Scientist: This site on a Streptomyces VOC family protein mixes acidic side chains and arginines with exposed leucines. How does an antibody Fv cover the greasy parts while accommodating both kinds of charge?

Target sequence: MTILKTYARLWTDDLDHALPLLEQLTGEQPHLRLAFEKVGLAAIGDFLVIAGPAEERAKYGHASATVVVEDLDALQATLVAAEATITTPVTDGPTGRFLYARHADGAGVEYVEWNRQLVGRLIRA

Starting Fv: VH: EVQLQQSGPELVKPGASVKISCKASGYNFLASSMNWMKQSPEKSLEWIGEIIPAIEIVTDNQKFKAKATLTVDKSSSTAYMQLKSLTSEDSAVYYCARSRLDYWGQGTSVTVSS VL: DIVLTQSPASLAVSLGQRATISCRASESLENRPGARFQWYQQKPGQPPKVLIYATSNLASGVPARFSGSGSGTDFSLNIHPVEEDDIAMYFCQQENYQTNTFGGGTKLEIK

A model of the two together, with the target as the first chain:
Amino acid sequence: MTILKTYARLWTDDLDHALPLLEQLTGEQPHLRLAFEKVGLAAIGDFLVIAGPAEERAKYGHASATVVVEDLDALQATLVAAEATITTPVTDGPTGRFLYARHADGAGVEYVEWNRQLVGRLIRA
Amino acid sequence: EVQLQQSGPELVKPGASVKISCKASGYNFLASSMNWMKQSPEKSLEWIGEIIPAIEIVTDNQKFKAKATLTVDKSSSTAYMQLKSLTSEDSAVYYCARSRLDYWGQGTSVTVSS
Amino acid sequence: DIVLTQSPASLAVSLGQRATISCRASESLENRPGARFQWYQQKPGQPPKVLIYATSNLASGVPARFSGSGSGTDFSLNIHPVEEDDIAMYFCQQENYQTNTFGGGTKLEIK
């Protein structure tokens, strides 16, 4: 189980409101930008920005981080052995498979296994 | 039930182009990628490339970069592969398959007659 | 690119016996981050069907008489006992963060 990248989550009303500061602070442009369900998502540096109406983005507030891993099944087995709760089972998503977990200490995290070509393109693992 | 329905056989002349379609049903098209493979008459398999529909990122096998163009139409849950400047070397069966290659289309035969 | 070499190209096995198909990678997959190794079956007139993923995991609906093993450069598909339904072409495949490659195929026949 290899962690490939970790994103800190940020919440905002509009991606275009939040991105200029993050572009200045990171010196980067977003490497991913997409719509998912009723929110917009942008990945920039080590941030994942979640944008939308307050009630929609609040649905993502239970997890503070998104962690990209090489092998989600192995990761899930480790989490379960460490007494974490799987709060969203393995689900297909736009960049790969994901799950949500609540660690035994209460931390909420999204774990994602990206499509392999996306890893090759953006992380060069 | 996951299904990938490809367009029908193509008989074409050298120099022409063809566009093969792959219509997905039974799953969320935007929650998977689409791969394309070539199977030559001697039955060898080659990976042509992959497209991620949600962000429309394409990764090509360098061998096919000048030959094949991968696109999607999100509204119709359909992936496309256009093959251009066809020669007899391009005569093959072409397959689409979603991520992890767990479901494959039925194949599209392309015959380039000289 | 990682070249996969299958052997034998053709294999004839009596019903009920063991068939072993080998696949050798041109470099160790342990040195390739994210590399995974699969086996596919292709019956005449049909698309390939996944049998084994990640070296040794059976795909859904695949009988337990199929098994996969290997590491590094050397991988094997075993079929025991061989049944008439197993007449097909078999392909190995690797995927890594950059490329996908397939072996040349092995034709299994019943003798």
């Amino acid at each position: 189980m290899t962690i490939l990248k970790t994103y800190a989550r940020l919440w905002t009303d509009d991606l275009d409101h939040a991105l200029p500061l993050l572009e200045q602070l990171t010196g980067e442009q977003p490497h991913l930008r997409l719509a998912f369900e009723k929110v917009g998502l942008a990945a920039i540096g080590d941030f994942l920005v979640i944008a939308g109406p307050a009630e929609e983005r609040a649905k993502y507030g239970h997890a503070s981080a998104t962690v990209v891993v090489e092998d989600l099944d192995a990761l899930q087995a480790t989490l379960v052995a460490a007494e974490a709760t799987i709060t969203t089972p393995v689900t297909d998503g736009p960049t790969g498979r994901f799950l949500y977990a609540r660690h035994a200490d209460g931390a909420g995290v999204e774990y994602v296994e990206w499509n392999r070509q996306l890893v090759g393109r953006l992380i060069r693992a | 039930e996951v299904q990938l329905q490809q367009s029908g056989p193509e008989l074409v002349k050298p120099g022409a182009s063809v566009k093969i379609s792959c219509k997905a049903s039974g799953y969320n098209f935007l929650a998977s990628s689409m791969n394309w493979m070539k199977q030559s008459p001697e039955k060898s398999l080659e990976w042509i490339g992959e497209i991620i529909p949600a962000i429309e990122i394409v990764t090509d096998n360098q061998k096919f970069k000048a030959k094949a163009t991968l696109t999607v139409d999100k509204s119709s849950s359909t992936a496309y592969m256009q093959l251009k400047s066809l020669t007899s070397e391009d005569s093959a069966v072409y397959y689409c398959a979603r991520s992890r290659l767990d479901y494959w289309g039925q194949g599209t035969s392309v015959t380039v007659s000289s | 690119d990682i070249v996969l070499t299958q052997s034998p190209a053709s294999l004839a096995v009596s019903l009920g016996q063991r068939a072993t198909i080998s696949c050798r990678a041109s470099e160790s997959l342990e040195n390739r981050p994210g590399a995974r190794f699969q086996w596919y079956q292709q019956k005449p007139g049909q698309p390939p069907k996944v049998l084994i993923y990640a070296t040794s995991n059976l795909a859904s609906g695949v009988p337990a008489r199929f098994s996969g093993s290997g590491s590094g450069t050397d991988f094997s598909l075993n079929i025991h006992p061989v049944e008439e339904d197993d007449i097909a072409m078999y392909f190995c495949q690797q995927e890594n963060y950059q490329t996908n490659t397939f072996g040349g195929g092995t034709k299994l026949e019943i003798k």

Colleague: Bear in mind that the complexes are modeled, so every structure and binding outcome is a prediction rather than a measurement. H: and L: mark the antibody's heavy and light chains, each numbered sequentially, and unprefixed residues belong to the target. Each candidate is compared with the template, the best design so far.

Scientist: What does L:p.Pro33Phe + L:p.Gly34Leu do in CDR-L1?

Colleague: It is predicted to impair binding severely. L:Pro33 rests against Ala125, while L:Gly34 makes backbone hydrogen bonds with Glu70 and Arg116. The phenylalanine lies against Glu70 instead, and the leucine against Arg116 and Val119. Both have backbone bonds with Arg116, but the one with Glu70 goes. L:Tyr97 also leaves Glu70, and H:Ser33 loses its hydrogen bond to Asn115. The added bulk may shift the whole Fv, though neither substitution can be singled out.

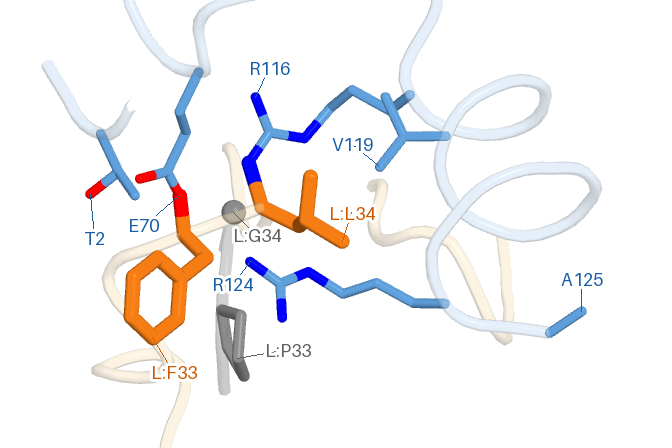
L:p.Pro33Phe + L:p.Gly34Leu near Glu70, Arg116 and Val119, with old side chains in gray, new ones in orange and target residues in blue. Dashes in these pictures mark polar contacts in a single prediction; the text goes by what most predictions agree on, which may be fewer bonds.

Scientist: How about H:p.Ile55Leu + L:p.Gln98Lys?

Colleague: This pair is predicted to improve binding and becomes the template. In CDR-H2, H:Ile55 packs against Leu32 and Leu34; leucine, branching farther from the backbone, also reaches Leu118. In CDR-L3, L:Gln98 only grazes Gly120, and lysine similarly brushes Gln117, Arg124 and Ala125. Leucine suits that hydrophobic patch, but the contacts do not establish which substitution supplies the gain.

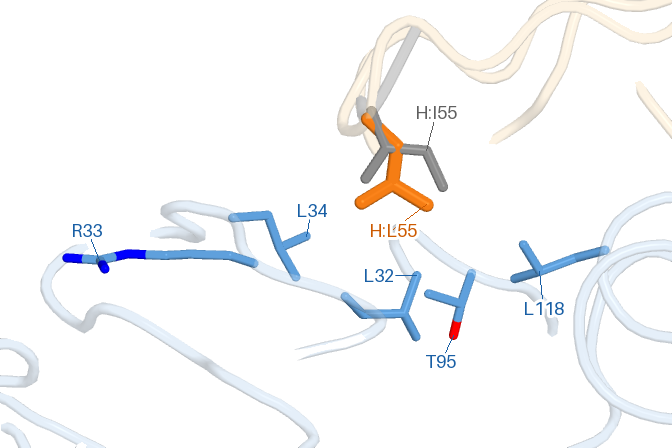
H:p.Ile55Leu beside Leu32, Leu34 and Leu118.

Scientist: And H:p.Ala31Asn, in CDR-H1?

Colleague: Predicted binding improves, so the asparagine is carried forward. It sits against Asp92 and Gly93, just as alanine does. A small amide is a reasonable neighbor for an acid and exposed backbone, but the unchanged contacts leave the benefit unexplained.

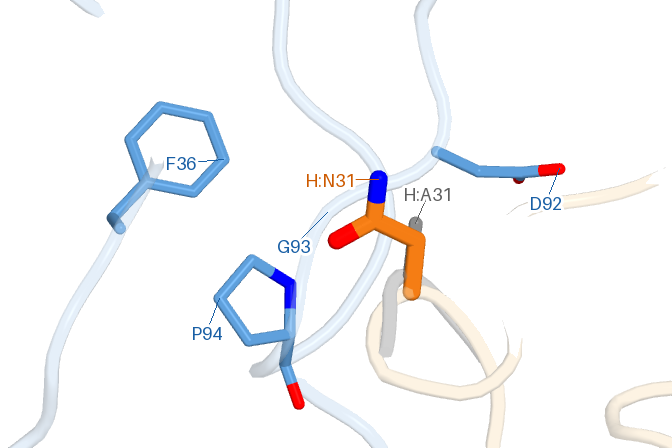
H:p.Ala31Asn next to Asp92 and Gly93.

Scientist: What happens with L:p.Asn96Asp?

Colleague: Binding is predicted to stay about the same, and the template stands. This CDR-L3 asparagine skims Arg116, and aspartate skims Arg116 and Gln117 without forming a salt bridge. Elsewhere, L:Pro33 settles against Arg124, while L:Arg36 loses a salt bridge with Asp71. The new charge seems too peripheral to matter much.

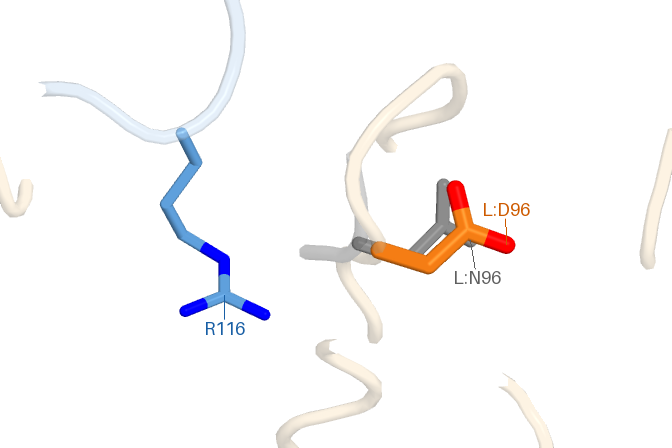
L:p.Asn96Asp near Arg116.

Scientist: Does the framework substitution L:p.Tyr53Met make a difference?

Colleague: It leaves predicted binding essentially unchanged, and we keep the tyrosine. Its ring makes only glancing contact with Asp73, and methionine has no consistent contact with the target. There is probably little here to lose.

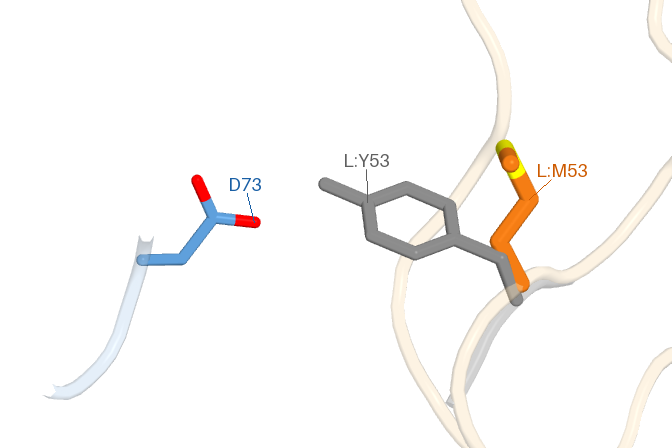
L:p.Tyr53Met with Asp73.

Scientist: What about H:p.Arg100Phe, in CDR-H3?

Colleague: That is predicted to impair binding and is set aside. H:Arg100 forms a salt bridge with Asp92 while lying against the similarly charged Arg97. Phenylalanine keeps the packing and removes the repulsion, but cannot pair with Asp92. L:Arg36 also loses its bonds to Asp71 and the Glu70 backbone, although H:Val58 gains a backbone hydrogen bond with Arg121. I infer that the arginine's attraction to Asp92 outweighs its awkward neighbor.

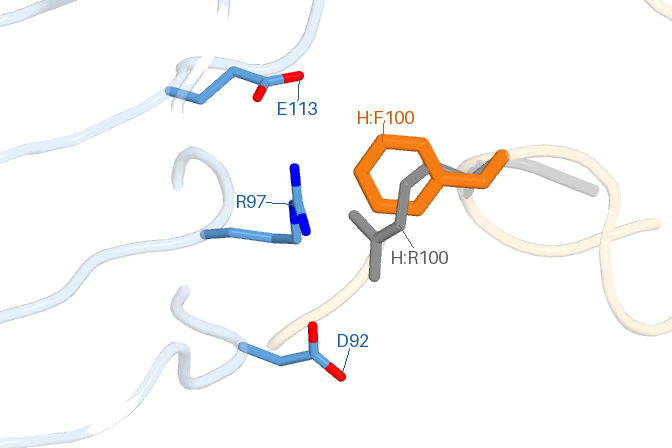
H:p.Arg100Phe with Asp92, Arg97 and Glu113.

Scientist: How does H:p.Asn31Ala + H:p.Ala54Val + H:p.Leu55Ile + L:p.Tyr97Asp fare?

Colleague: A large loss of binding is predicted, so the template stays. L:Tyr97, in CDR-L3, hydrogen-bonds to Glu70 and spreads across Glu70, Arg116, Val119 and Arg124. Aspartate trades that broad coverage for contact with Gly120 and a salt bridge with Arg124. H:Val54 adds Leu34 to the alanine's Pro94 contact, but H:Ile55 retains only Leu32. H:Ala31 keeps the same neighbors while undoing an earlier gain. H:Arg100 also switches from Asp92 to Glu113, and H:Ile52 leaves Asn115. Losing the aromatic ring plausibly hurts, but its share cannot be separated.

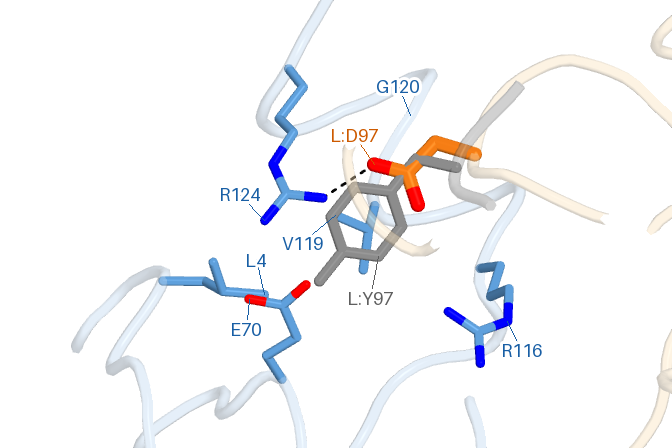
L:p.Tyr97Asp among Glu70, Arg116, Val119, Gly120 and Arg124.

Scientist: What follows from H:p.Ile52Lys?

Colleague: On its own, it is predicted to impair binding drastically, and it is dropped. H:Ile52, in CDR-H2, nestles against Asn115 and Leu118. With lysine there is no reliable placement of the Fv, so I cannot describe new contacts. Presumably a long, charged side chain is a poor fit where a compact hydrocarbon meets uncharged partners.

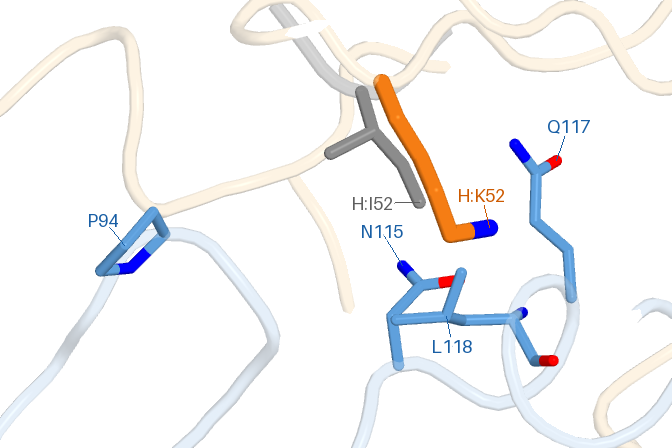
H:p.Ile52Lys overlaid on the template's pose, near Pro94, Asn115, Gln117 and Leu118.

Scientist: And H:p.Ile51Ser + H:p.Ile52Ser + H:p.Leu55Phe + L:p.Glu95Asp?

Colleague: Predicted binding is far weaker, and none is retained. H:Ile51 has no stable target contact, and both new serines merely brush Gln117, so the packing of H:Ile52 on Asn115 and Leu118 disappears. H:Phe55 keeps Leu32 and Leu118 but exchanges Leu34 for Pro94 and Thr95, while H:Ala54 leaves Pro94. Both H:Ser33 and H:Glu50 lose their hydrogen bonds to Asn115. In CDR-L3, L:Asp95 adds a salt bridge and a backbone hydrogen bond to the glutamate's packing on Arg116. That apparently cannot offset the disruption around Asn115, though the individual effects are unresolved.

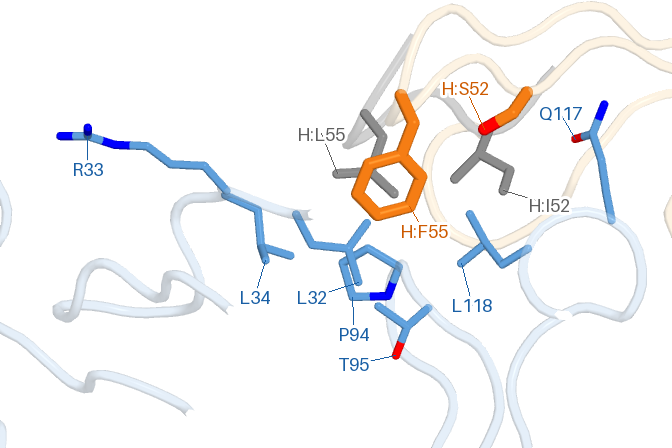
H:p.Ile52Ser + H:p.Leu55Phe with Leu32, Leu34, Pro94, Thr95, Gln117 and Leu118.

Scientist: What does H:p.Ile52Arg give?

Colleague: It is predicted to impair binding, so isoleucine remains. Arginine abandons Asn115 and Leu118, hydrogen-bonding to the backbone of Gly93 and Pro94 and lying against Thr95. H:Ile57 picks up Leu118 and H:Val58 bonds with Arg121, but the hydrogen bonds from H:Ser33 to Asn115 and L:Gly34 to Glu70 vanish. Finding polar partners may explain why arginine does less harm than lysine, yet they seem a poor replacement for isoleucine's fit.

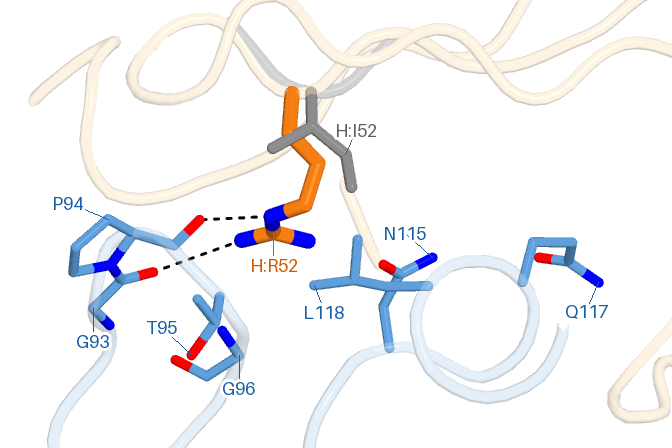
H:p.Ile52Arg with Gly93, Pro94, Thr95, Asn115 and Leu118.

Scientist: What of H:p.Asn31Ala + H:p.Val58Thr + L:p.Gly34Ser + L:p.Arg36Tyr?

Colleague: The prediction is a steep drop in binding, and the template holds. L:Arg36, in CDR-L1, makes salt bridges with Asp71 and Glu113 and bonds to the Glu70 backbone, despite having Arg97 and Arg116 nearby. Tyrosine preserves only its packing against Arg116. L:Ser34 keeps the backbone bond with Arg116 but not Glu70. H:Thr58, in CDR-H2, grazes Arg121 as valine does, and H:Ala31 again reverses a gain while still touching Asp92 and Gly93. Removing a positive charge from among those acids is a likely contributor, though it is not tested alone.

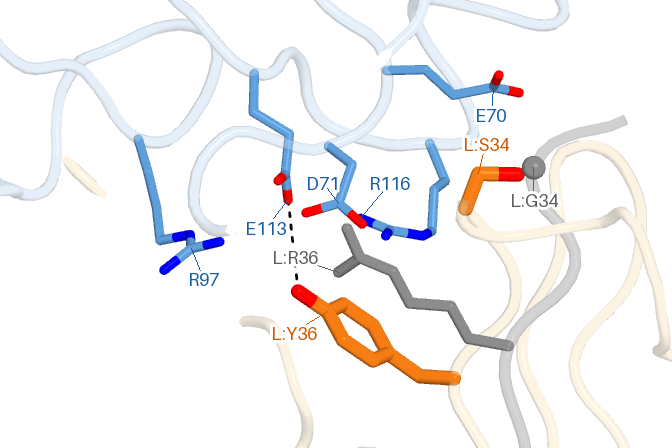
L:p.Gly34Ser + L:p.Arg36Tyr with Glu70, Asp71, Arg97, Glu113 and Arg116.

Scientist: How does H:p.Leu55Val + H:p.Arg100Phe compare?

Colleague: The pair is predicted to impair binding and is not kept. Valine touches Leu32 and Leu34 but falls short of Leu118. Phenylalanine again rests on Arg97 without the Asp92 salt bridge, with the same losses at L:Arg36 and the same gain at H:Val58. Its earlier showing suggests it could account for the decline by itself.

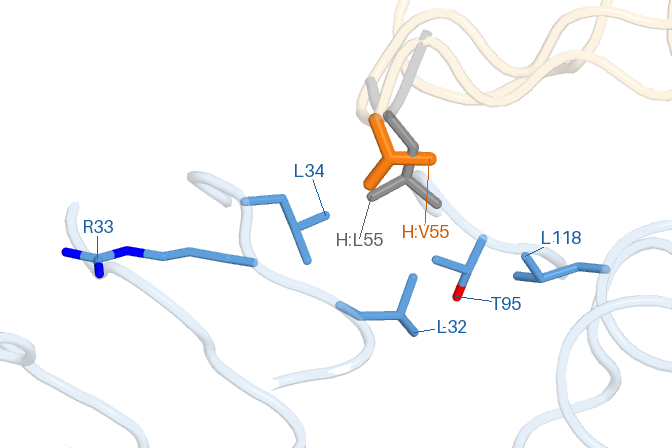
H:p.Leu55Val with Leu32, Leu34 and Leu118, in the candidate also carrying H:p.Arg100Phe.

Scientist: And H:p.Leu55Val alone?

Colleague: No appreciable change in binding is predicted, and leucine stays in the template. Valine again holds Leu32 and Leu34 and misses Leu118. H:Val58 gains its bond with Arg121, while H:Ile52 loses contact with Asn115 and L:Gly34 its bond with Glu70. Reaching Leu118 from here therefore looks optional, which points to the phenylalanine as the previous candidate's problem.

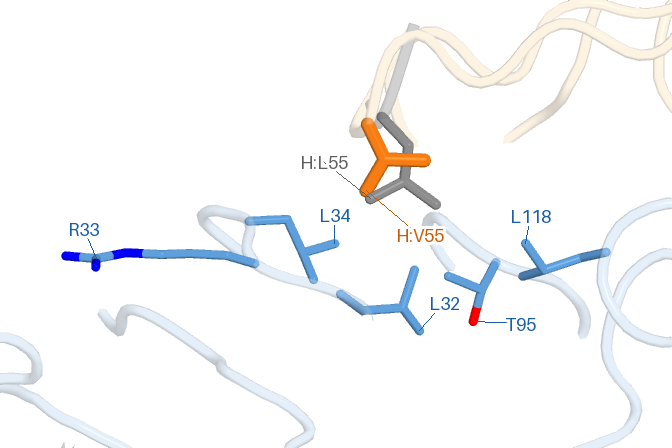
H:p.Leu55Val alone, with Leu32, Leu34 and Leu118.

Scientist: What about H:p.Pro53Ile + L:p.Asn31Leu + L:p.Pro33Asp + L:p.Asn96Asp?

Colleague: Together they are predicted to improve binding, making this the new template. In the outgoing template, L:Pro33 only skims Glu70 and Arg124. Aspartate packs against Arg124 and forms a salt bridge with it, although it sits near the negative Glu70 and L:Gly34 loses its bond there. H:Ile53 in CDR-H2 and L:Leu31 in CDR-L1, like the residues they replace, make no lasting target contact. L:Asp96, neutral in effect on its own, still brushes Arg116 and Gln117. The salt bridge is an attractive explanation, but changes in loop shape could also contribute.

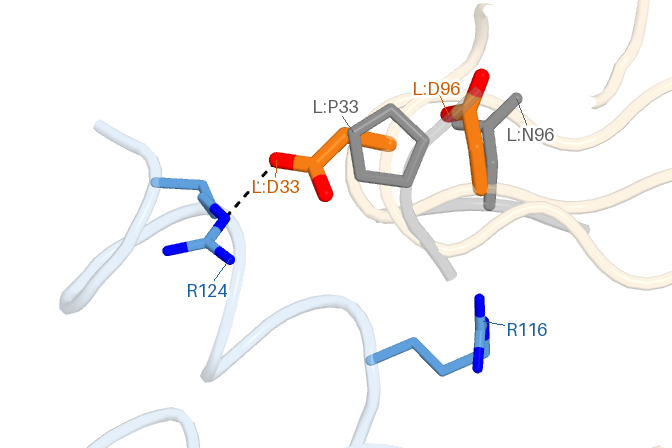
L:p.Pro33Asp + L:p.Asn96Asp with Arg116 and Arg124.

Scientist: Which design comes out best overall?

Colleague: That last one, which is predicted to bind far better than the start and has a confidently modeled interface. It carries H:p.Ala31Asn + H:p.Pro53Ile + H:p.Ile55Leu + L:p.Asn31Leu + L:p.Pro33Asp + L:p.Asn96Asp + L:p.Gln98Lys. In this complex, H:Asn31 hydrogen-bonds to the backbone of Asp92, and L:Lys98 to that of Arg124.

Final Fv: VH: EVQLQQSGPELVKPGASVKISCKASGYNFLNSSMNWMKQSPEKSLEWIGEIIIALEIVTDNQKFKAKATLTVDKSSSTAYMQLKSLTSEDSAVYYCARSRLDYWGQGTSVTVSS VL: DIVLTQSPASLAVSLGQRATISCRASESLELRDGARFQWYQQKPGQPPKVLIYATSNLASGVPARFSGSGSGTDFSLNIHPVEEDDIAMYFCQQEDYKTNTFGGGTKLEIK

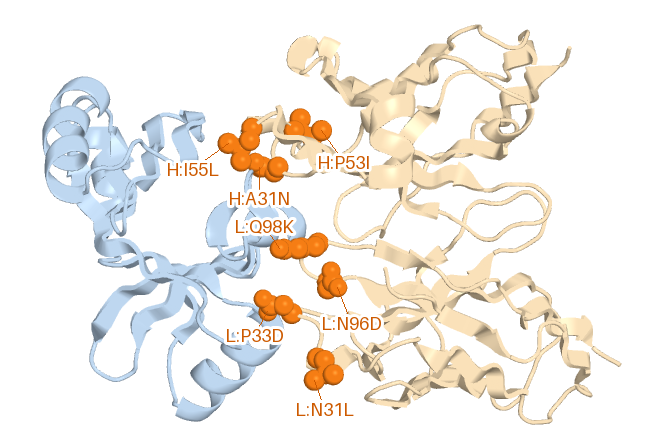
The whole final complex, with the target in pale blue, the binder in pale orange and side chains that differ from the start as orange spheres.

Scientist: So what does this target want from a binder?

Colleague: The predictions favor aliphatic side chains over its leucines: H:Ile52 against Leu118 and Asn115, and leucine or valine at H:55 against Leu32 and Leu34. They favor polar partners at H:Ser33 and H:Glu50 for Asn115, asparagine at H:31, and arginine at H:100 facing Asp92. With less certainty, because the evidence comes from combined substitutions, they favor L:Arg36 facing Glu113, a broad tyrosine at L:97, glycine at L:34 and aspartate at L:33 beside Arg124. They argue against long, positively charged side chains at H:52, added bulk at L:33 and L:34 together, and exchanging a paired arginine for an aromatic ring, even when another positive charge lies close by.